The target is a Roadblock/LC7 domain-containing protein.

Target sequence: MIWMMDGGALSLGFDKDQIGWAYRNAKEAEALLTVAREAQSAMVSQELVERALAKSFSAFLKLTSCTLILDPQGQVAQAQVAPRNLVMKFTNLYKKCLSAVREGRLSNLDSLKVGELLNSACLSIIDSVLVSCQ

Starting nanobody, numbered sequentially along its chain: QVQLVESGGGLVRPGGSLRLSCAASGSKLRFANMGWYRQAPGKQRELVARINIFDFPIYADSVKGRFTISRDNAKNAVYLQMNSLKPEDTAVYYCNARRYFGGSKDYWGQGTQVTVSS

Here is the predicted structure of the unmutated complex.
């Protein structure tokens, strides 16, 4: 199923397998963050947040960077679930945060907050795609 | 607790315009997907428009080109500009917020009546 900002009907490269894979990775990240919040060891919590961020980043990239759409005029455009400048901003934020967690530069609480915030971006995009396919 | 309050509904002639507003309290909508749904008597509630946290909008086919959804995060509000209204747009319009930060949760407003009649 295809969606666009304007009223034109277009072919879209998102298939159910790509959406399903991204959804599973975002839900796994959510579960890892839940366990990380309750972990009694700071080292264990940080490892779980790192794994969650990596899965969330993979899901985000799948949803935002790999789909090509032709508009009614035949121009090649990527499927937009978000403005391109915000996709780039979030991509850079994922990279910085994953690096900071890996290098121990964030507190446990800040690592959890960042993980939850970034993973909610994936879930927001997935919701938009699922609503469009119905 | 999040509360959503719709306003801006009313009676309008075909071809007229209305602007619906939905103000939120209890949480910032910056982190939520926002939407408008409508329900006419005897029909199921249907999607009208949604906007994600990146401000990307989605519209039902029946309203494309006539309705525009937008959000104002500073005012913690979402809007639906409805132009070229038709009698089939007559319904109760509901604001919806789906928040993913801090666990997934749906919130609904009480609704505002829109009547398009000659």
């Amino acid at each position: 199923m295809i969606w666009m900002m304007d009223g034109g009907a277009l072919s879209l490269g998102f298939d159910k397998d790509q959406i399903g894979w991204a959804y599973r990775n975002a839900k796994e990240a959510e579960a890892l963050l839940t366990v990380a919040r309750e972990a009694q060891s700071a080292m264990v919590s940080q490892e779980l947040v790192e794994r969650a961020l990596a899965k969330s980043f993979s899901a985000f990239l799948k949803l935002t960077s790999c789909t090509l759409i032709l508009d009614p005029q035949g121009q090649v455009a990527q499927a937009q679930v978000a403005p391109r400048n915000l996709v780039m901003k979030f991509t850079n934020l994922y990279k910085k945060c994953l690096s900071a967690v890996r290098e121990g530069r964030l507190s446990n609480l800040d690592s959890l907050k960042v993980g939850e915030l970034l993973n909610s971006a994936c879930l927001s995009i997935i919701d938009s795609v699922l609503v469009s396919c119905q | 607790q999040v509360q959503l309050v719709e306003s801006g509904g009313g009676l309008v002639r075909p071809g007229g315009s209305l602007r619906l507003s939905c103000a939120a309290s209890g949480s910032k909508l910056r982190f939520a997907n926002m939407g408008w749904y409508r329900q006419a008597p005897g029909k199921q509630r249907e999607l009208v428009a949604r906007i994600n946290i990146f401000d990307f909008p989605i519209y039902a086919d029946s309203v494309k080109g006539r309705f525009t959804i937008s959000r104002d995060n500073a005012k913690n509000a979402v809007y639906l500009q409805m132009n070229s209204l038709k009698p089939e747009d007559t319904a109760v319009y509901y604001c919806n917020a789906r928040r993913y930060f801090g666990g997934s949760k749906d919130y609904w407003g009480q609704g505002t009546q829109v009547t398009v009649s000659s």

Every structure and binding outcome here is a computed prediction, not a laboratory measurement.

Q: The binder's R50 forms a salt bridge with target D127 and touches V131. Its Y100 lies against target S120, L123, S124 and D127, hydrogen bonding to the last. What do R50->G and Y100->V do?

A: Predicted binding is far weaker, and the starting design remains the incumbent. The mutant cannot be placed reliably, perhaps because D127 loses two polar partners at once.

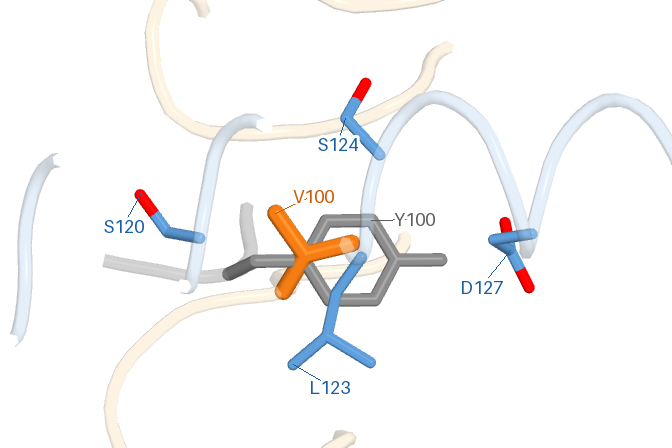
Y100->V beside target S120, L123, S124 and D127, with the old side chain gray, the new one orange and target residues blue. Only one of the repeated predictions is pictured each time, with dashes for its possible hydrogen bonds; the discussion ignores those that don't recur across predictions.

Q: The binder's N33 hydrogen bonds to target S124 and D127, while its I58 touches target S128. How do N33->L and I58->A fare?

A: Computed binding goes down, with no dependable pose. Leucine's side chain cannot hydrogen bond and alanine has little reach, so either could be responsible.

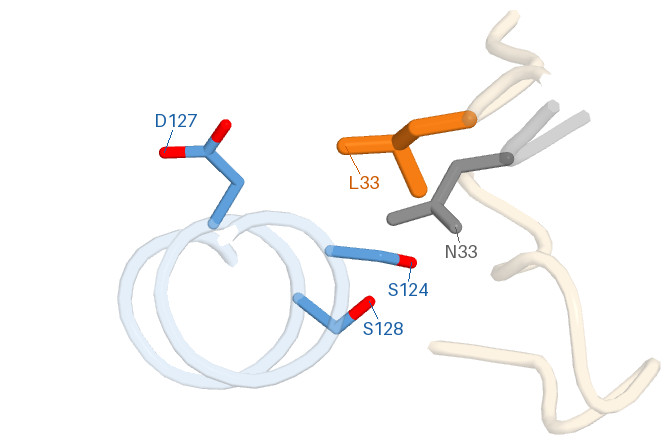
N33->L near target S124, D127 and S128.

Q: What about N33->S and I58->V at those same positions, plus F56->Y in CDR2, where the ring rests on target Q80 and V81?

A: The combination is predicted to be harmless but no real improvement, so the incumbent stays. Y56 adds a hydrogen bond to the target's Q80 backbone, and V58 meets target V131. S33 bonds only to target S124, and the binder's R50 loses its salt bridge, so gains and losses may cancel.

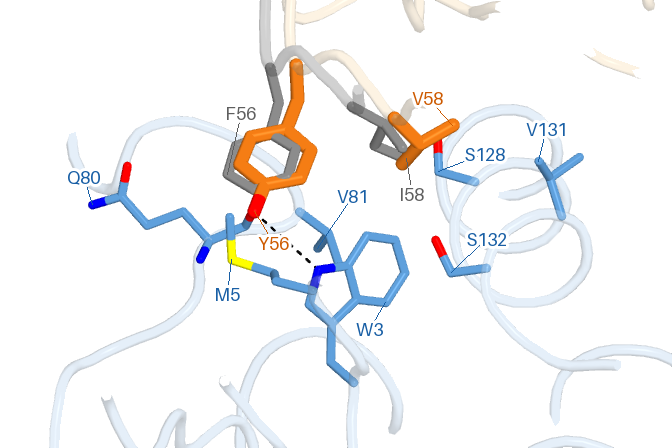
F56->Y and I58->V with target Q80, V81, S128 and V131.

Q: The binder's F54 sits among target A82, L86, F90, A121 and I125. What follows from F54->G, paired with I58->G beside target S128?

A: A large predicted loss follows, leaving the pose uncertain. Removing both side chains probably leaves this hydrophobic patch uncovered and may loosen CDR2.

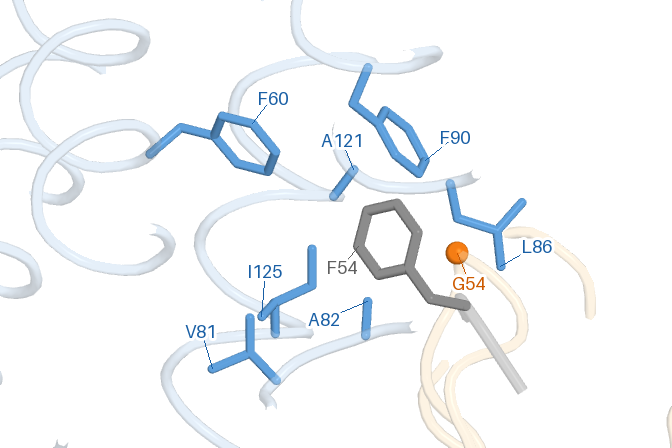
F54->G amid target A82, L86, F90, A121 and I125.

Q: What if F56->Y, beside target Q80 and V81, comes with Y100->K, replacing the CDR3 ring that spans target S120 to D127?

A: Computed binding falls sharply, and no trustworthy pose emerges. Since Y56 is tolerated in the earlier combination, suspicion falls on lysine, which lacks tyrosine's flat surface and hydroxyl.

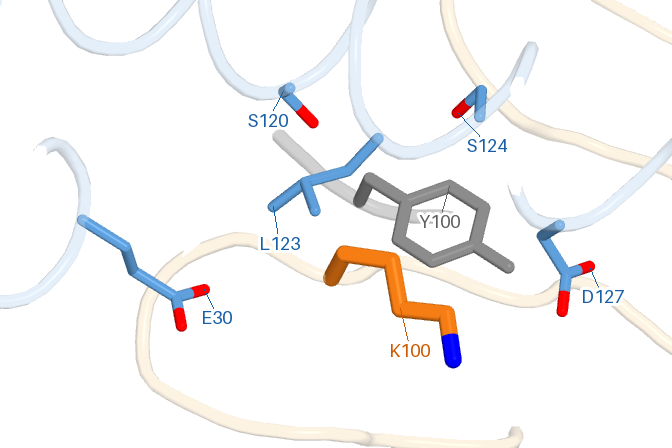
Y100->K near target S120, L123, S124 and D127.

Q: F54->S alters the residue in the hydrophobic patch, and R98->Y a CDR3 arginine that only grazes target D127. What happens?

A: The pair is predicted to be very harmful, and its placement is unclear. Small, polar serine seems a poor match for the patch, though R98->Y may contribute.

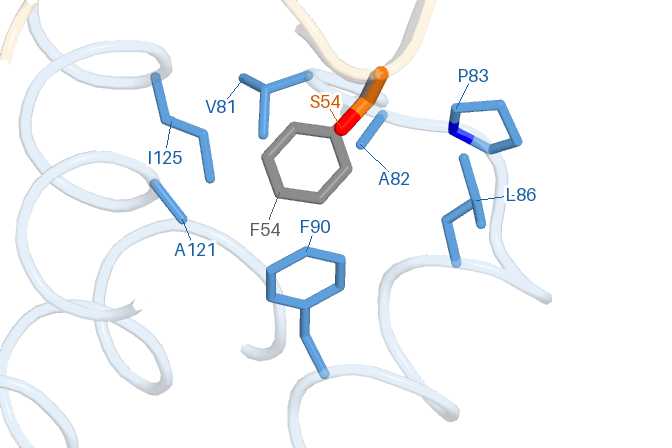
F54->S, overlaid on the incumbent's pose, with target A82, L86, F90 and I125.

Q: What does I58->V do alone, shortening the side chain that touches target S128?

A: Predicted binding is stronger, and this mutant becomes the incumbent. V58 touches both S128 and V131 on the target, suggesting that the smaller branched side chain fits this helix better.

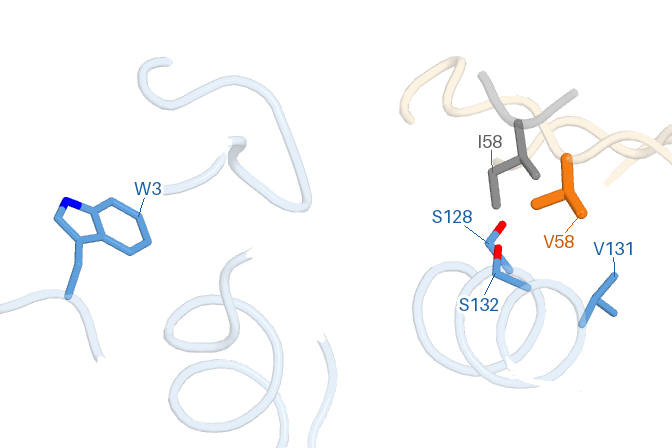
I58->V beside target S128, V131 and S132.

Q: The binder's F54 now contacts target L86, F90, A121 and I125, and its CDR3 residue F101 leans on target E116 and L117. How do F54->W and F101->L compare?

A: They bring a predicted loss. W54 gains target A82 but gives up A121, while L101 trades target L117 for S120. Tryptophan may be too bulky here, but the two swaps cannot be separated.

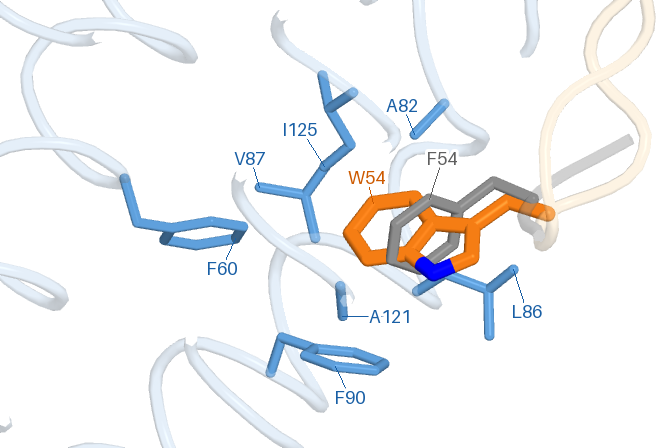
F54->W among target A82, L86, F90, A121 and I125.

Q: The binder's I53 touches target A121 and S124, its V58 target S128 and V131, and its Y100 target S120, L123 and S124. What comes of I53->L, V58->T and Y100->R?

A: Predicted binding is much weaker, with no reliable structure to inspect. Losing tyrosine is a plausible cause, as in the other Y100 mutants, although none changes it alone.

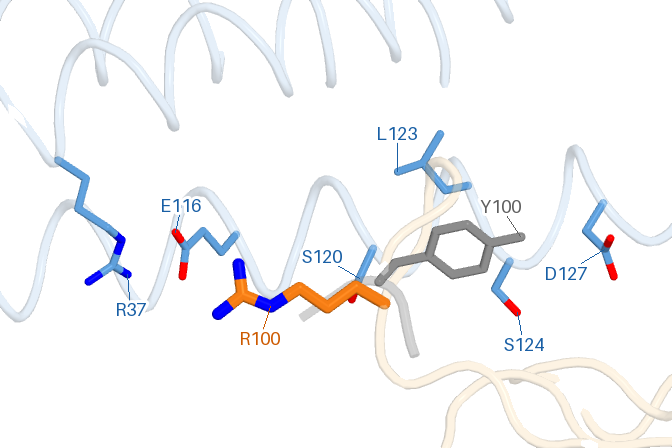
Y100->R, overlaid on the incumbent's pose, with target S120, L123, S124 and D127.

Q: What is the effect of F54->L alone, facing target L86, F90, A121 and I125?

A: Computed binding goes down. L54 retains only F90, the pose shifts, and the binder's V58 leaves target V131. Hydrophobicity alone seems insufficient: the patch apparently suits phenylalanine's size and shape.

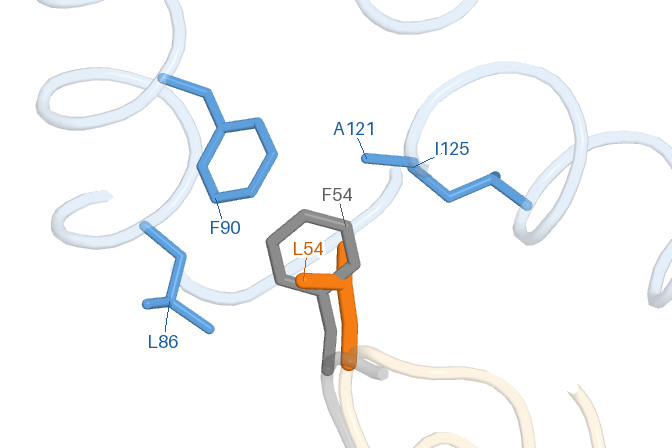
F54->L with target L86, F90, A121 and I125.

Q: How does the binder respond to I53->E, next to target A121 and S124, with F101->P, next to target E116 and L117?

A: The predicted loss is large, and the pose is unresolved. Glutamate may bury a charge against a largely nonpolar surface, and proline may distort CDR3.

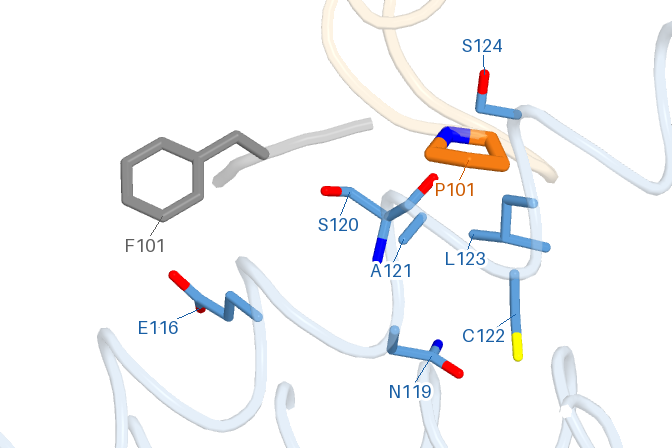
F101->P, overlaid on the incumbent's pose, near target E116, N119 and S120.

Q: What about N33->E, where asparagine bonds to target S124 and D127, together with F54->E in the hydrophobic patch?

A: Computed binding drops steeply, without a credible pose. E33 could repel D127, while E54 probably pays to shed water among nonpolar neighbors.

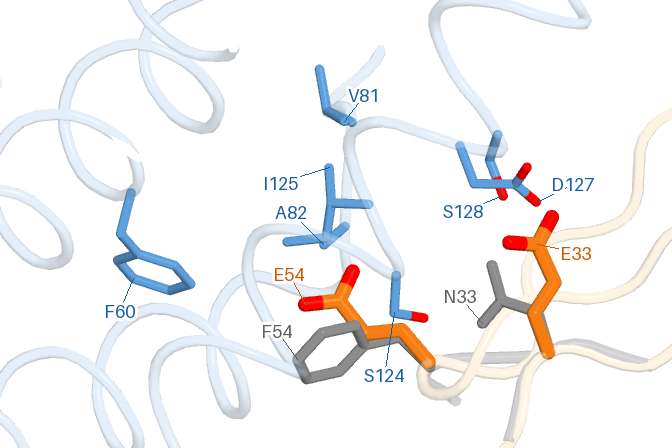
F54->E and N33->E, overlaid on the incumbent's pose, with target A82, S124, I125 and D127.

Q: The binder's I53 rests on target A121 and S124, and its CDR3 residue S104 hydrogen bonds to target E30. What do I53->F and S104->E bring?

A: A predicted gain, and both join V58 in the incumbent. F53 keeps its predecessor's contacts, including a backbone hydrogen bond to S124, and also reaches target F90 and L117. E104 merely brushes target K27 and E30. The ring's wider coverage is the likelier explanation, though neither swap is tested alone.

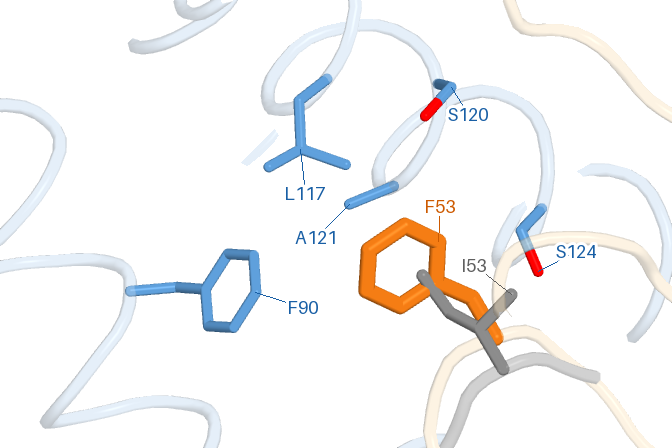
I53->F among target F90, L117, A121 and S124.

Q: Suppose F53->I reverses that swap, F56->Y changes the ring on target Q80 and V81, and Y100->F removes the hydroxyl bonded to target D127. What results?

A: Predicted binding is far weaker, and the mutant has no well-defined placement. Reduced packing at position 53, the missing hydroxyl, or both could account for it.

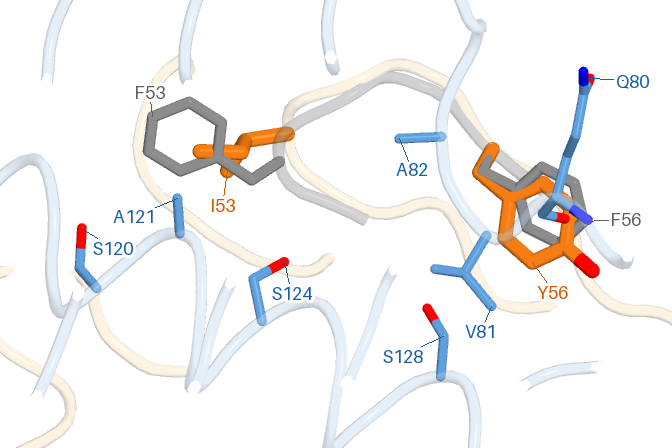
F53->I and F56->Y, overlaid on the incumbent's pose, with target Q80, V81, A121 and S124.

Q: The binder's N52 hydrogen bonds to target V81 and S128, its F56 covers target Q80 and V81, and its F101 target E116 and L117. How do N52->S, F56->E and F101->A fare?

A: Computed binding goes up, and all three enter the incumbent. Yet S52 hardly reaches target S128, E56 only skims target P83, and A101 has no lasting contact. The pose shifts: binder R30 meets target L117, binder F31 gains target F90 and A121, and binder N33 loses some contact with target S124 and D127. The new side chains' own contacts do not explain the gain, but the shift may seat CDR1 better.

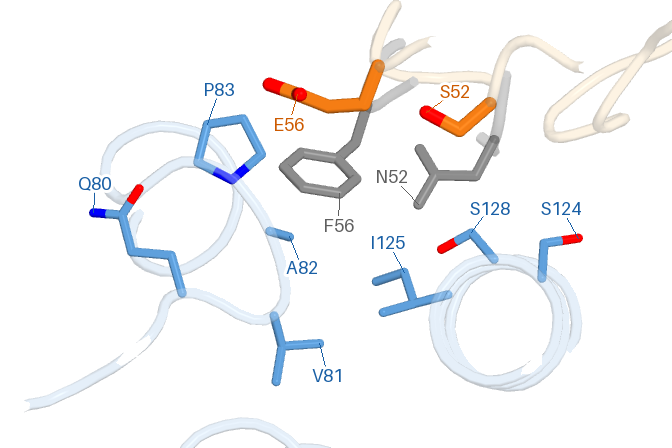
F56->E and N52->S near target Q80, V81, P83 and S128.

Q: Binder F53 now touches target F90, A121, S124 and I125, binder F54 touches target A82, P83, L86 and I125, and binder Y100 lies along target S120 to D127. What do F53->I, F54->L and Y100->F do?

A: Together they are predicted to be very harmful, leaving no dependable pose. Shrinking both CDR2 side chains probably underfills the patch, in line with F54->L alone, and the lost hydroxyl may add to the cost.

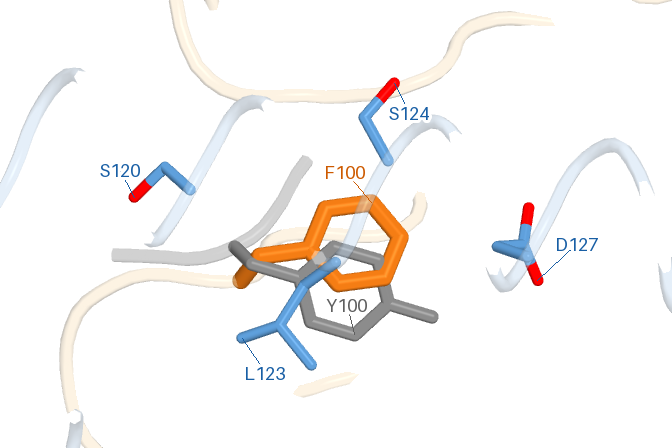
Y100->F beside target S120, L123, S124 and D127.

Q: Which design comes out best overall?

A: It carries N52->S, I53->F, F56->E, I58->V, F101->A and S104->E. Its predicted binding is far stronger than the starting design's, with moderate confidence in the modelled interface.

Final sequence: QVQLVESGGGLVRPGGSLRLSCAASGSKLRFANMGWYRQAPGKQRELVARISFFDEPVYADSVKGRFTISRDNAKNAVYLQMNSLKPEDTAVYYCNARRYAGGEKDYWGQGTQVTVSS

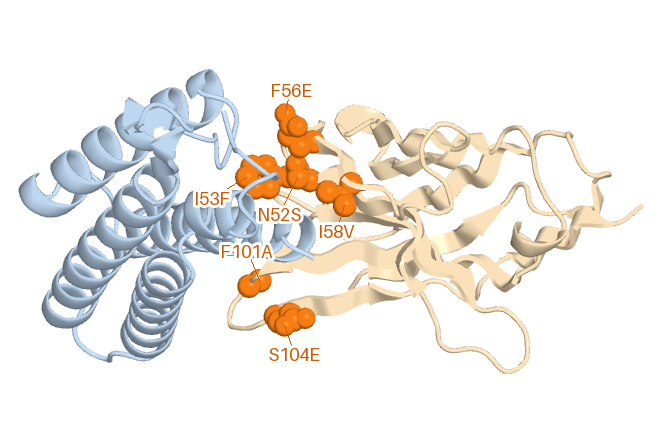
The final complex, with the target pale blue, the binder pale orange and side chains that differ from the start as orange spheres.

Q: What does this target want from a binder?

A: The predictions favor phenylalanines at binder positions 53 and 54, joined by F31, over the target's hydrophobic patch of L86, F90, A121 and I125. They also favor polar partners around target D127: a hydrogen bond from binder N33, salt bridges from R50 and R98, and Y100 along the helix. Valine suits binder position 58, while the original side chains at 52, 56 and 101 can be given up together.

The predictions argue against glycine, polar or charged residues facing the patch, and against replacing binder F54 or Y100 even with similar residues. Every mutant that alters either has weaker predicted binding, although only F54->L is tested in isolation.